The starting design is an antibody Fv, a heavy chain (HC) paired with a light chain (LC), modelled against an arginine-rich helix and neighbouring surfaces of an ACT domain-containing protein from Bacteroidales. All structures and changes in binding described here come from computer prediction, with nothing measured at the bench.

Target: MDKDILFPRSTDASSLMVACRPQDYSASVIARAVEDCGAHVINLNVLASHTSHGDVQVALRIDRRNPVPAARSLRRFGYEVVEIDAPEADDPYAEQARSRANELLRYLEI

Starting design: VH: EVQLVESGGGLVQPGGSLKLSCAASGFILRFSVLHWVRQASGKGLEWVGRILVMGSSTATAYAASMRGRLTISRDDSKNTAFLQMNSLKSDDTAMYYCVIPSEGRGTQWGQGTLVTVSS VL: DIVMTQSPLSLSVTPGEPASISCRSSQSLYFALGVYDLEWYLQKPGQSPQPLIYLASNRYSGVPDRFSGSGSGTDFTLKIIRVEAEDAGTYYCMQDLQLPYTFGQGTRLEIK

The two are predicted to dock like this:
């Protein structure tokens, strides 16, 4: 499967990582939390690895350059926001977040 | 249109119980995060608790001062949330609001329902 | 619990003049990407609170542009550049960084 088909690139997108207990995972609730702020989910990927506390990790890509409203909504729905990756402009963490997103793509291409 | 209407307030004696309702319209309450906030007469605002869906189940959280005396629940068939209050004290006298947060559109508040705890 | 402290607690302003309300938190309200989890509300007499500002500086939809929020860390300010009669009421800051969510004690704005 071509990764550009599975993970389409967009200059108007941002990425998030959230964590929750396995029993709290729900793709539909996560997608609703994101879309409650008017954003849309582009990708939702449950990572194969768990945290040291056994939490599920979920990587999200959304159709907004500013991920903060979606991140706050996810936190309000009870999900822990672990990482935020925004476009480079006006974001001192953009380089680190972009690197983490690329690492995720490499991980998924086993 | 989104609307929240609280009801069930009234006069109750200390030690009594009361169940408040928050009827929602214009959206599906089951898939929202709902908070209860109270305000004593002429006083500030105090967060009481919240209810949300986590995975396939329901999760609640309560203010420490209210823990053990409150239960937040919901009836999905009626699109209505509830705040059950037990062992009421005079300092529980307040206007009680249900609140649904929103990014950018404005957090929705009901009109409130008054609870008076007095002998 | 994060303690929220407002000043002044009461303010009387002539219509057309500016108003400024301060809010201080007992710990940083930093969320991410230079953004702080601080909201401002207005409660008009006899009404439920209505939202004004989220993330310290963003106006909610329908809020007049004479309202502005600023600040960072633990210190935040709400400003009204020209107060109008309809602005009377009590202003609250609130943190929604962590449970329990906590409010400032309120600032009562009266119009002379």
């Amino acid at each position: 499967m071509d990764k550009d088909i599975l993970f389409p690139r967009s200059t108007d997108a941002s990425s998030l990582m959230v964590a929750c207990r396995p029993q709290d995972y729900s793709a539909s609730v996560i997608a609703r939390a994101v879309e409650d702020c008017g954003a849309h989910v582009i990708n939702l990927n449950v990572l194969a690895s768990h945290t040291s506390h056994g939490d599920v990790q979920v990587a999200l890509r959304i159709d907004r350059r500013n991920p903060v409203p979606a991140a706050r909504s996810l936190r309000r729905f009870g999900y822990e926001v672990v990482e935020i990756d925004a476009p480079e402009a006006d974001d001192p963490y953009a380089e680190q977040a972009r690197s983490r997103a690329n690492e995720l793509l490499r991980y998924l291409e086993i | 249109e989104v609307q929240l209407v609280e009801s069930g307030g009234g006069l109750v004696q200390p030690g009594g119980s009361l169940k408040l309702s928050c009827a929602a319209s214009g959206f599906i309450l089951r898939f929202s995060v709902l908070h209860w906030v109270r305000q004593a007469s002429g006083k500030g605002l105090e967060w009481v608790g919240r209810i949300l869906v986590m995975g396939s189940s329901t999760a609640t959280a309560y203010a420490a001062s209210m823990r053990g005396r409150l239960t937040i629940s919901r009836d999905d068939s009626k699109n209505t949330a509830f705040l059950q209050m037990n062992s009421l004290k005079s300092d529980d006298t307040a206007m009680y609001y249900c609140v649904i947060p929103s990014e950018g559109r404005g957090t929705q508040w009901g009109q409130g329902t008054l609870v008076t705890v007095s002998s | 619990d994060i303690v929220m402290t407002q000043s002044p607690l009461s303010l009387s302003v002539t219509p057309g003049e500016p108003a400024s309300i301060s809010c201080r938190s007992s710990q940083s309200l930093y969320f991410a990407l230079g953004v702080y989890d601080l909201e401002w509300y207005l409660q008009k007499p006899g009404q439920s609170p209505q939202p004004l500002i989220y993330l310290a500086s963003n106006r909610y939809s329908g809020v007049p542009d004479r309202f502005s929020g600023s600040g960072s860390g633990t210190d935040f300010t709400l400003k009204i550049i020209r107060v109008e009669a309809e602005d009377a009421g009590t202003y609250y800051c609130m943190q929604d960084l962590q449970l329990p969510y906590t409010f400032g004690q309120g600032t009562r704005l009266e119009i002379k």

Numbering runs sequentially along each chain, and residues without an HC or LC label belong to the target. LC Asp37, LC Glu39, LC Asp96 and HC Glu103 converge on Arg72, with LC Asp37 also pairing with Arg75 and HC Glu103 with Arg76. CDR-L1 covers a hydrophobic patch around Val68 and Ile84, while HC Val33 and HC Leu52 rest on Phe77. Each trial is compared with the working design, the best so far, which is initially this one.

Trial 1. State how substituting HC Phe31 to His and HC Gly104 to Arg alters the interaction with the target.

Prediction: The interaction is enhanced, and both substitutions enter the working design. In CDR-H1, HC His31 lies against Arg32, as the phenylalanine did. In CDR-H3, the glycine made no lasting contact, whereas HC Arg104 packs against Asp36 and Cys37, although HC Arg105 loses its salt bridge to Asp36. A long, positive side chain plausibly suits this acidic spot, but the two substitutions cannot be credited separately.

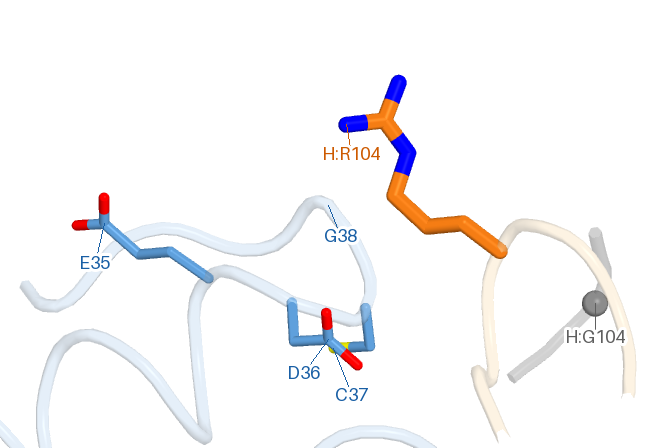
HC Gly104 to Arg beside target Glu35, Asp36, Cys37 and Gly38, with the old residue gray, the new one orange and the target blue. The close-ups each come from a single predicted structure, whose polar contacts are dashed; the text goes by what most predictions agree on, which may be fewer bonds.

Trial 2. Does substituting LC Glu39 to Tyr tend to improve or spoil binding?

Prediction: It tends to spoil it, so the glutamate stays. This CDR-L1 residue forms a salt bridge with Arg72, which tyrosine replaces with a hydrogen bond. A neutral hydroxyl is probably a poorer partner for the arginine than a negative carboxylate.

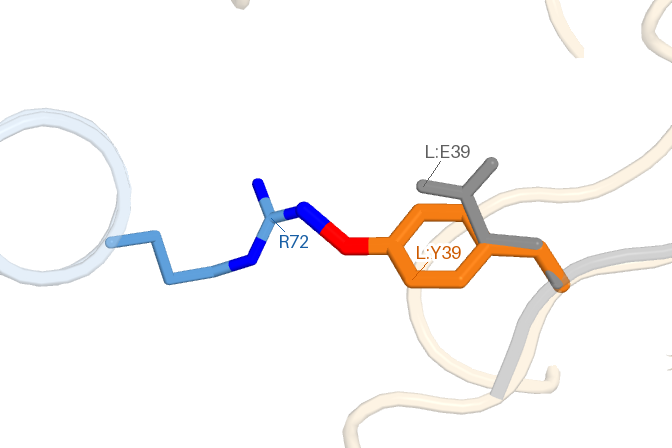
LC Glu39 to Tyr near target Arg72, with the old binder laid onto the new pose.

Trial 3. Does the variant with LC Phe31 to Gly and LC Leu55 to Glu hold the target more tightly?

Prediction: Seemingly not; its grip loosens greatly, and the pair is discarded. LC Phe31 in CDR-L1 had nestled among Val68, Ala71, Arg72, Arg75 and Ile84, and LC Leu55 in CDR-L2 lay against Arg72. The variant cannot be placed reliably, so its contacts are unknown. Removing the ring and crowding another acid around Arg72 could each be costly.

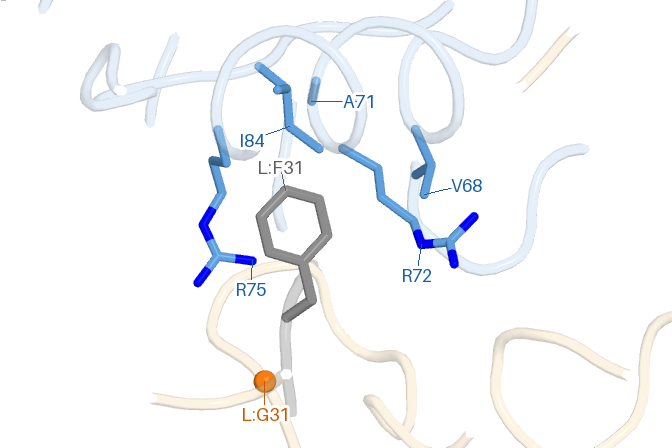
LC Phe31 to Gly, shown with target Val68, Ala71, Arg72, Arg75 and Ile84.

Trial 4. Claim: substituting HC Ser102 to Thr gives a better predicted binder than the working design. Agree or disagree?

Prediction: Disagree; it binds worse, and serine is retained. The serine in CDR-H3 only grazes Asp36 and Arg76, and threonine makes no consistent contact. Next door, however, HC Glu103 loses its packing on Pro69 and Arg72 and its salt bridge to Arg72. The branched side chain may shift this version of the loop enough to displace the glutamate.

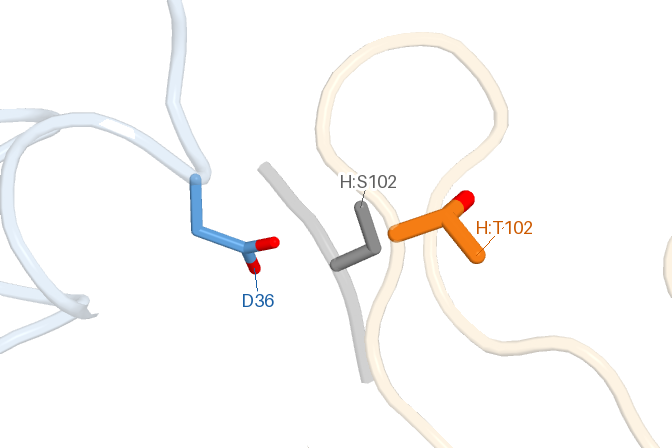
HC Ser102 to Thr near target Asp36.

Trial 5. What does substituting LC Ala32 to Val do to affinity for the target?

Prediction: It raises it, and valine joins the working design. The alanine in CDR-L1 scarcely reaches Val68 and Ile84. Valine packs against Ile84, on a target strand, while LC Phe31 gives up its own contact there. The extra methyl groups probably cover this hydrophobic surface more snugly.

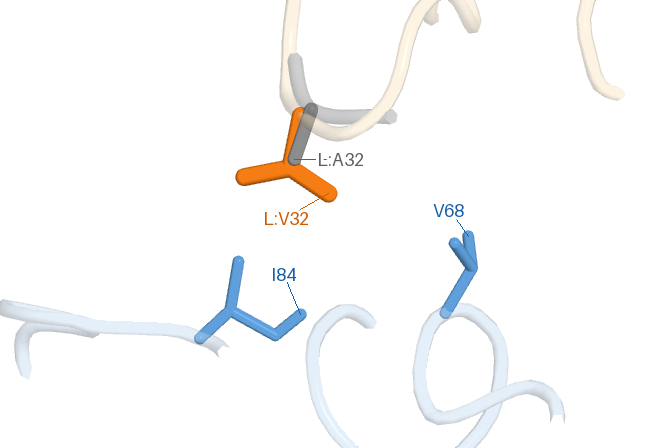
LC Ala32 to Val beside target Val68 and Ile84.

Trial 6. State how substituting LC Phe31 to Gln and LC Val32 to Leu alters the interaction.

Prediction: The interaction is greatly diminished, and neither is kept. LC Leu32 still meets Ile84, but LC Gln31 only brushes the helix where phenylalanine packed against Ala71, Arg72 and Arg75. LC Asp96 also loses its hydrogen bond to the Arg75 backbone, and HC Glu103 leaves Pro69. New contacts, HC Met54 with Tyr79 and HC Arg105 with Asp36, do not compensate. The missing ring is the likelier cause, since a flexible amide offers no comparable flat, nonpolar face.

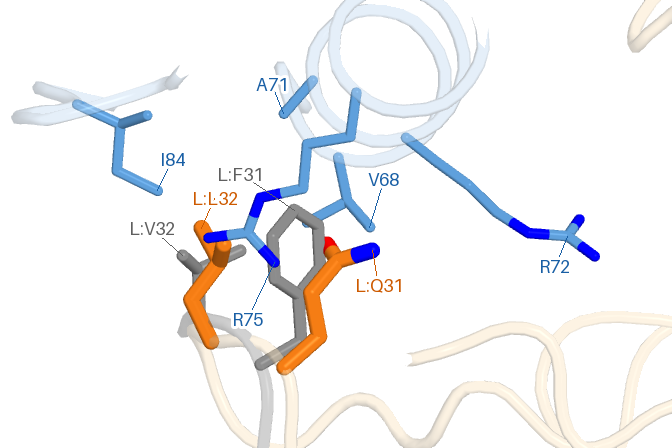
LC Phe31 to Gln and LC Val32 to Leu, with target Val68, Ala71, Arg72, Arg75 and Ile84.

Trial 7. Does substituting HC Leu52 to Tyr and LC Phe31 to Thr tend to improve or spoil binding?

Prediction: It tends to spoil it badly, so the working design stands. Beforehand, HC Leu52 in CDR-H2 rests on Phe77, and LC Phe31 on Ala71, Arg72 and Arg75. Afterwards, no dependable pose emerges. Threonine is probably too small to stand in for the ring, though tyrosine might also crowd Phe77.

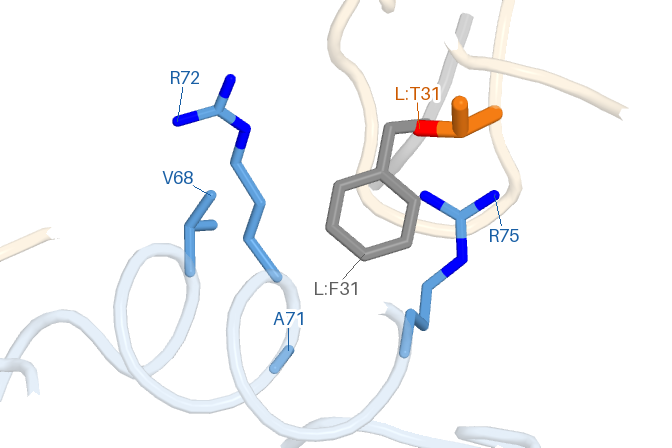
LC Phe31 to Thr, shown with target Val68, Ala71, Arg72 and Arg75.

Trial 8. Does the LC Leu97 to Pro variant hold the target more tightly?

Prediction: Seemingly not; its grip stays similar, and leucine remains. Either residue at this CDR-L3 position only skims Arg75, suggesting that it contributes little. Elsewhere, HC His31 gains a hydrogen bond to Arg32, HC Glu103 meets Ser73 and LC Val32 meets Val68, without evident benefit.

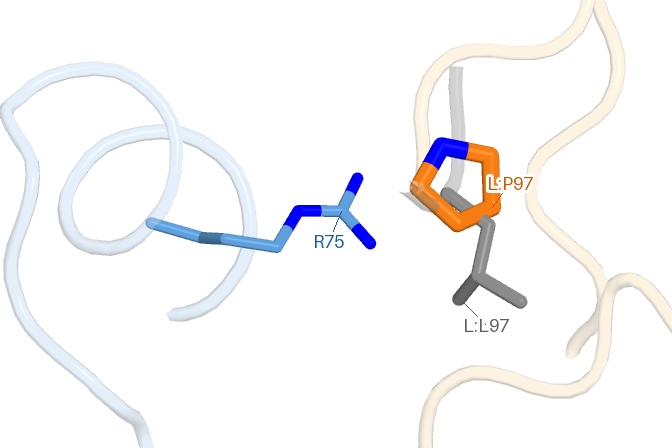
LC Leu97 to Pro near target Arg75.

Trial 9. Claim: substituting HC Ser56 to Lys and LC Leu97 to Ile gives a better predicted binder. Agree or disagree?

Prediction: Disagree; it is about equal, and neither is adopted. HC position 56 in CDR-H2 stays at the fringe of Gln23, and LC position 97 at the fringe of Arg75. The same distant contacts appear as in trial 8, so they are unlikely to reflect these particular side chains.

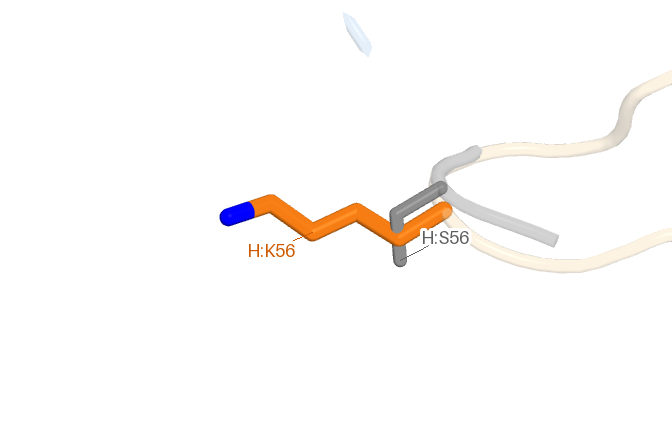
HC Ser56 to Lys, with no target residue close enough to be drawn.

Trial 10. What does substituting LC Phe31 to Tyr and LC Leu97 to Tyr do to affinity?

Prediction: It lowers it, and both are set aside. LC Tyr31 preserves the packing on Ala71, Arg72 and Arg75 and adds a hydrogen bond to the Ala71 backbone. LC Tyr97, like leucine, hardly touches Arg75. These contacts do not explain the decline. Burying a hydroxyl at LC position 31 may cost more than its bond repays, but the other tyrosine could also be responsible.

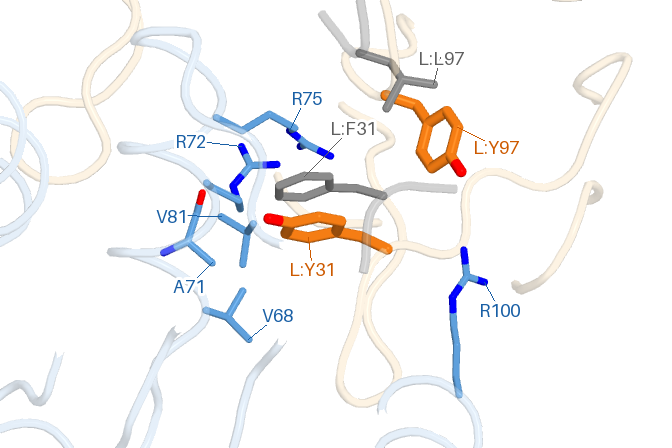
LC Phe31 to Tyr and LC Leu97 to Tyr, with target Val68, Ala71, Arg72, Arg75, Val81 and Arg100.

Trial 11. State how substituting HC Val53 to Ile alters the interaction.

Prediction: The interaction is essentially unaltered, so valine stays. Both side chains at this CDR-H2 position make only glancing contact with Val29. One more carbon apparently does not close the gap.

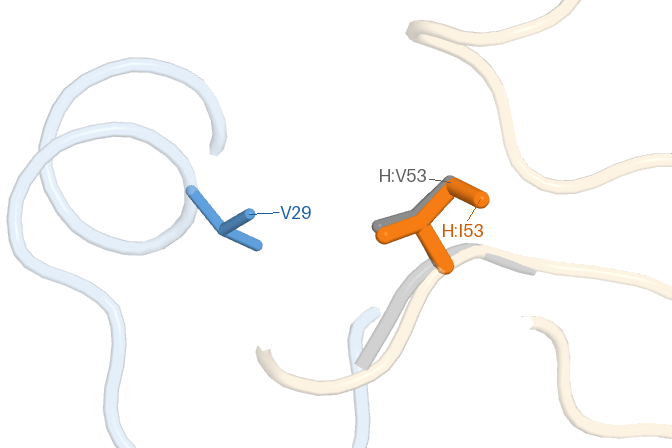
HC Val53 to Ile near target Val29.

Trial 12. Does substituting HC Ser32 to Ile and HC Val33 to Met tend to improve or spoil binding?

Prediction: It tends to spoil it severely, and the pair is dropped. In CDR-H1, HC Ile32 remains as marginal to Phe77 as the serine was. HC Met33 packs on Arg76 where valine packed on Phe77, and HC Leu52 loses Phe77 too. New hydrogen bonds from HC Ser56 to Gln23 and HC Ser57 to Asp24 do not offset this. The bulkier pair seems to disrupt the close hydrophobic fit around Phe77.

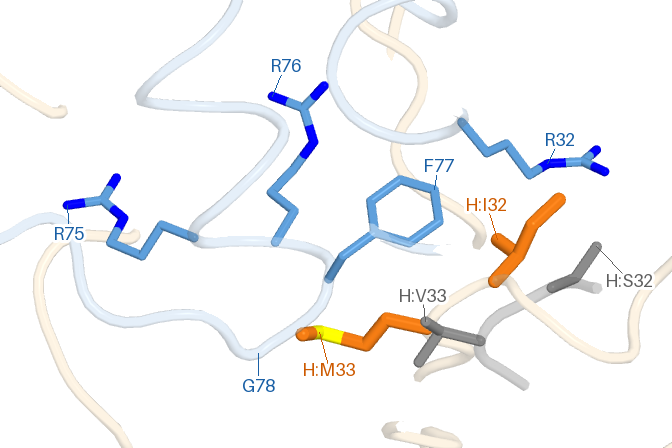
HC Val33 to Met and HC Ser32 to Ile, with target Arg32, Arg75, Arg76, Phe77 and Gly78.

Trial 13. Does the variant with HC Ser32 to Thr and LC Leu55 to Met hold the target more tightly?

Prediction: Seemingly yes, and it becomes the working design. HC Thr32, like serine, only grazes Phe77. LC Met55 keeps the leucine's contact with Arg72 and extends to Val68. Its longer, flexible, nonpolar side chain offers a plausible explanation, although a contribution from threonine cannot be excluded.

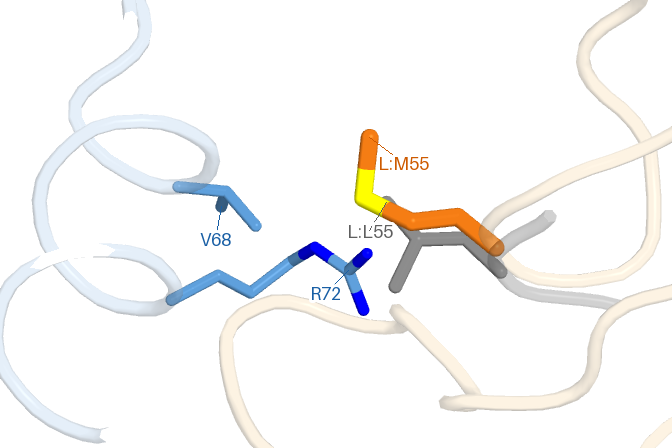
LC Leu55 to Met beside target Val68 and Arg72.

Trial 14. Claim: substituting HC Pro101 to Phe and HC Ser102 to Thr gives a better predicted binder. Agree or disagree?

Prediction: Disagree; it is about equal, so neither is carried forward. In CDR-H3, phenylalanine lies on Arg76 as proline did. HC Ser102 by now hydrogen bonds to Asp36, which threonine barely reaches, and HC Glu103 loses its backbone hydrogen bond to that aspartate. LC Asp96 gains a salt bridge to Arg76. Gains and losses may cancel, and the cost of threonine in trial 4 may depend on its surroundings.

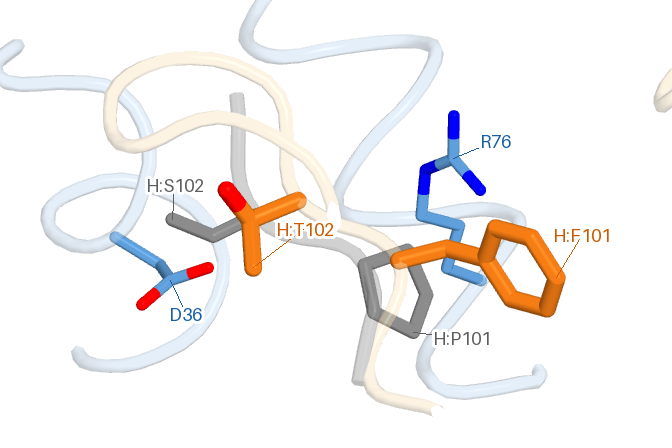
HC Pro101 to Phe and HC Ser102 to Thr, with target Asp36 and Arg76.

The best design overall comes from trial 13 and is predicted to bind far better than the start, with a confidently modelled interface. It carries HC Phe31 to His, HC Ser32 to Thr, HC Gly104 to Arg, LC Ala32 to Val and LC Leu55 to Met.

Final design: VH: EVQLVESGGGLVQPGGSLKLSCAASGFILRHTVLHWVRQASGKGLEWVGRILVMGSSTATAYAASMRGRLTISRDDSKNTAFLQMNSLKSDDTAMYYCVIPSERRGTQWGQGTLVTVSS VL: DIVMTQSPLSLSVTPGEPASISCRSSQSLYFVLGVYDLEWYLQKPGQSPQPLIYMASNRYSGVPDRFSGSGSGTDFTLKIIRVEAEDAGTYYCMQDLQLPYTFGQGTRLEIK

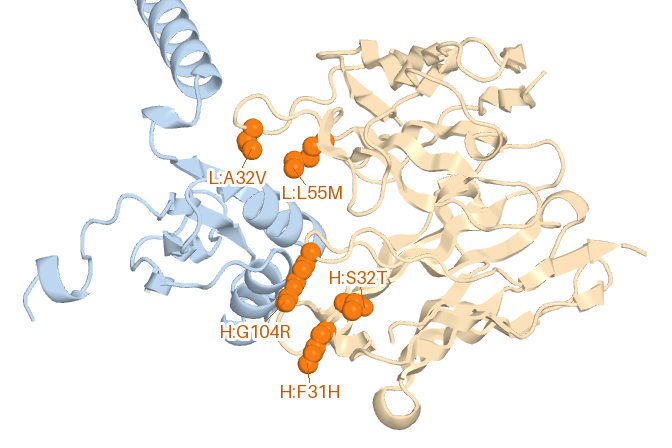
The whole final complex, with the target pale blue, the binder pale orange and side chains that differ from the start as orange spheres.

The predictions favor a binder that meets Arg72, Arg75 and Arg76 with acids, at LC positions 37, 39 and 96 and HC position 103. They favor phenylalanine at LC 31 against that helix, and aliphatic side chains at LC 32, 33, 35 and 55 over Val68 and Ile84. Phe77 appears best served by compact hydrophobic residues, HC Val33 and HC Leu52, and the Asp36 region by HC Ser102 and HC Arg104. HC positions 53 and 56 and LC position 97 offer little with the residues tried.

The predictions argue against trading the LC Glu39 salt bridge for a neutral hydrogen bond, adding much bulk near Phe77, or displacing HC Glu103. They also discourage replacing LC Phe31: every variant doing so fares worse, though each carries a second substitution.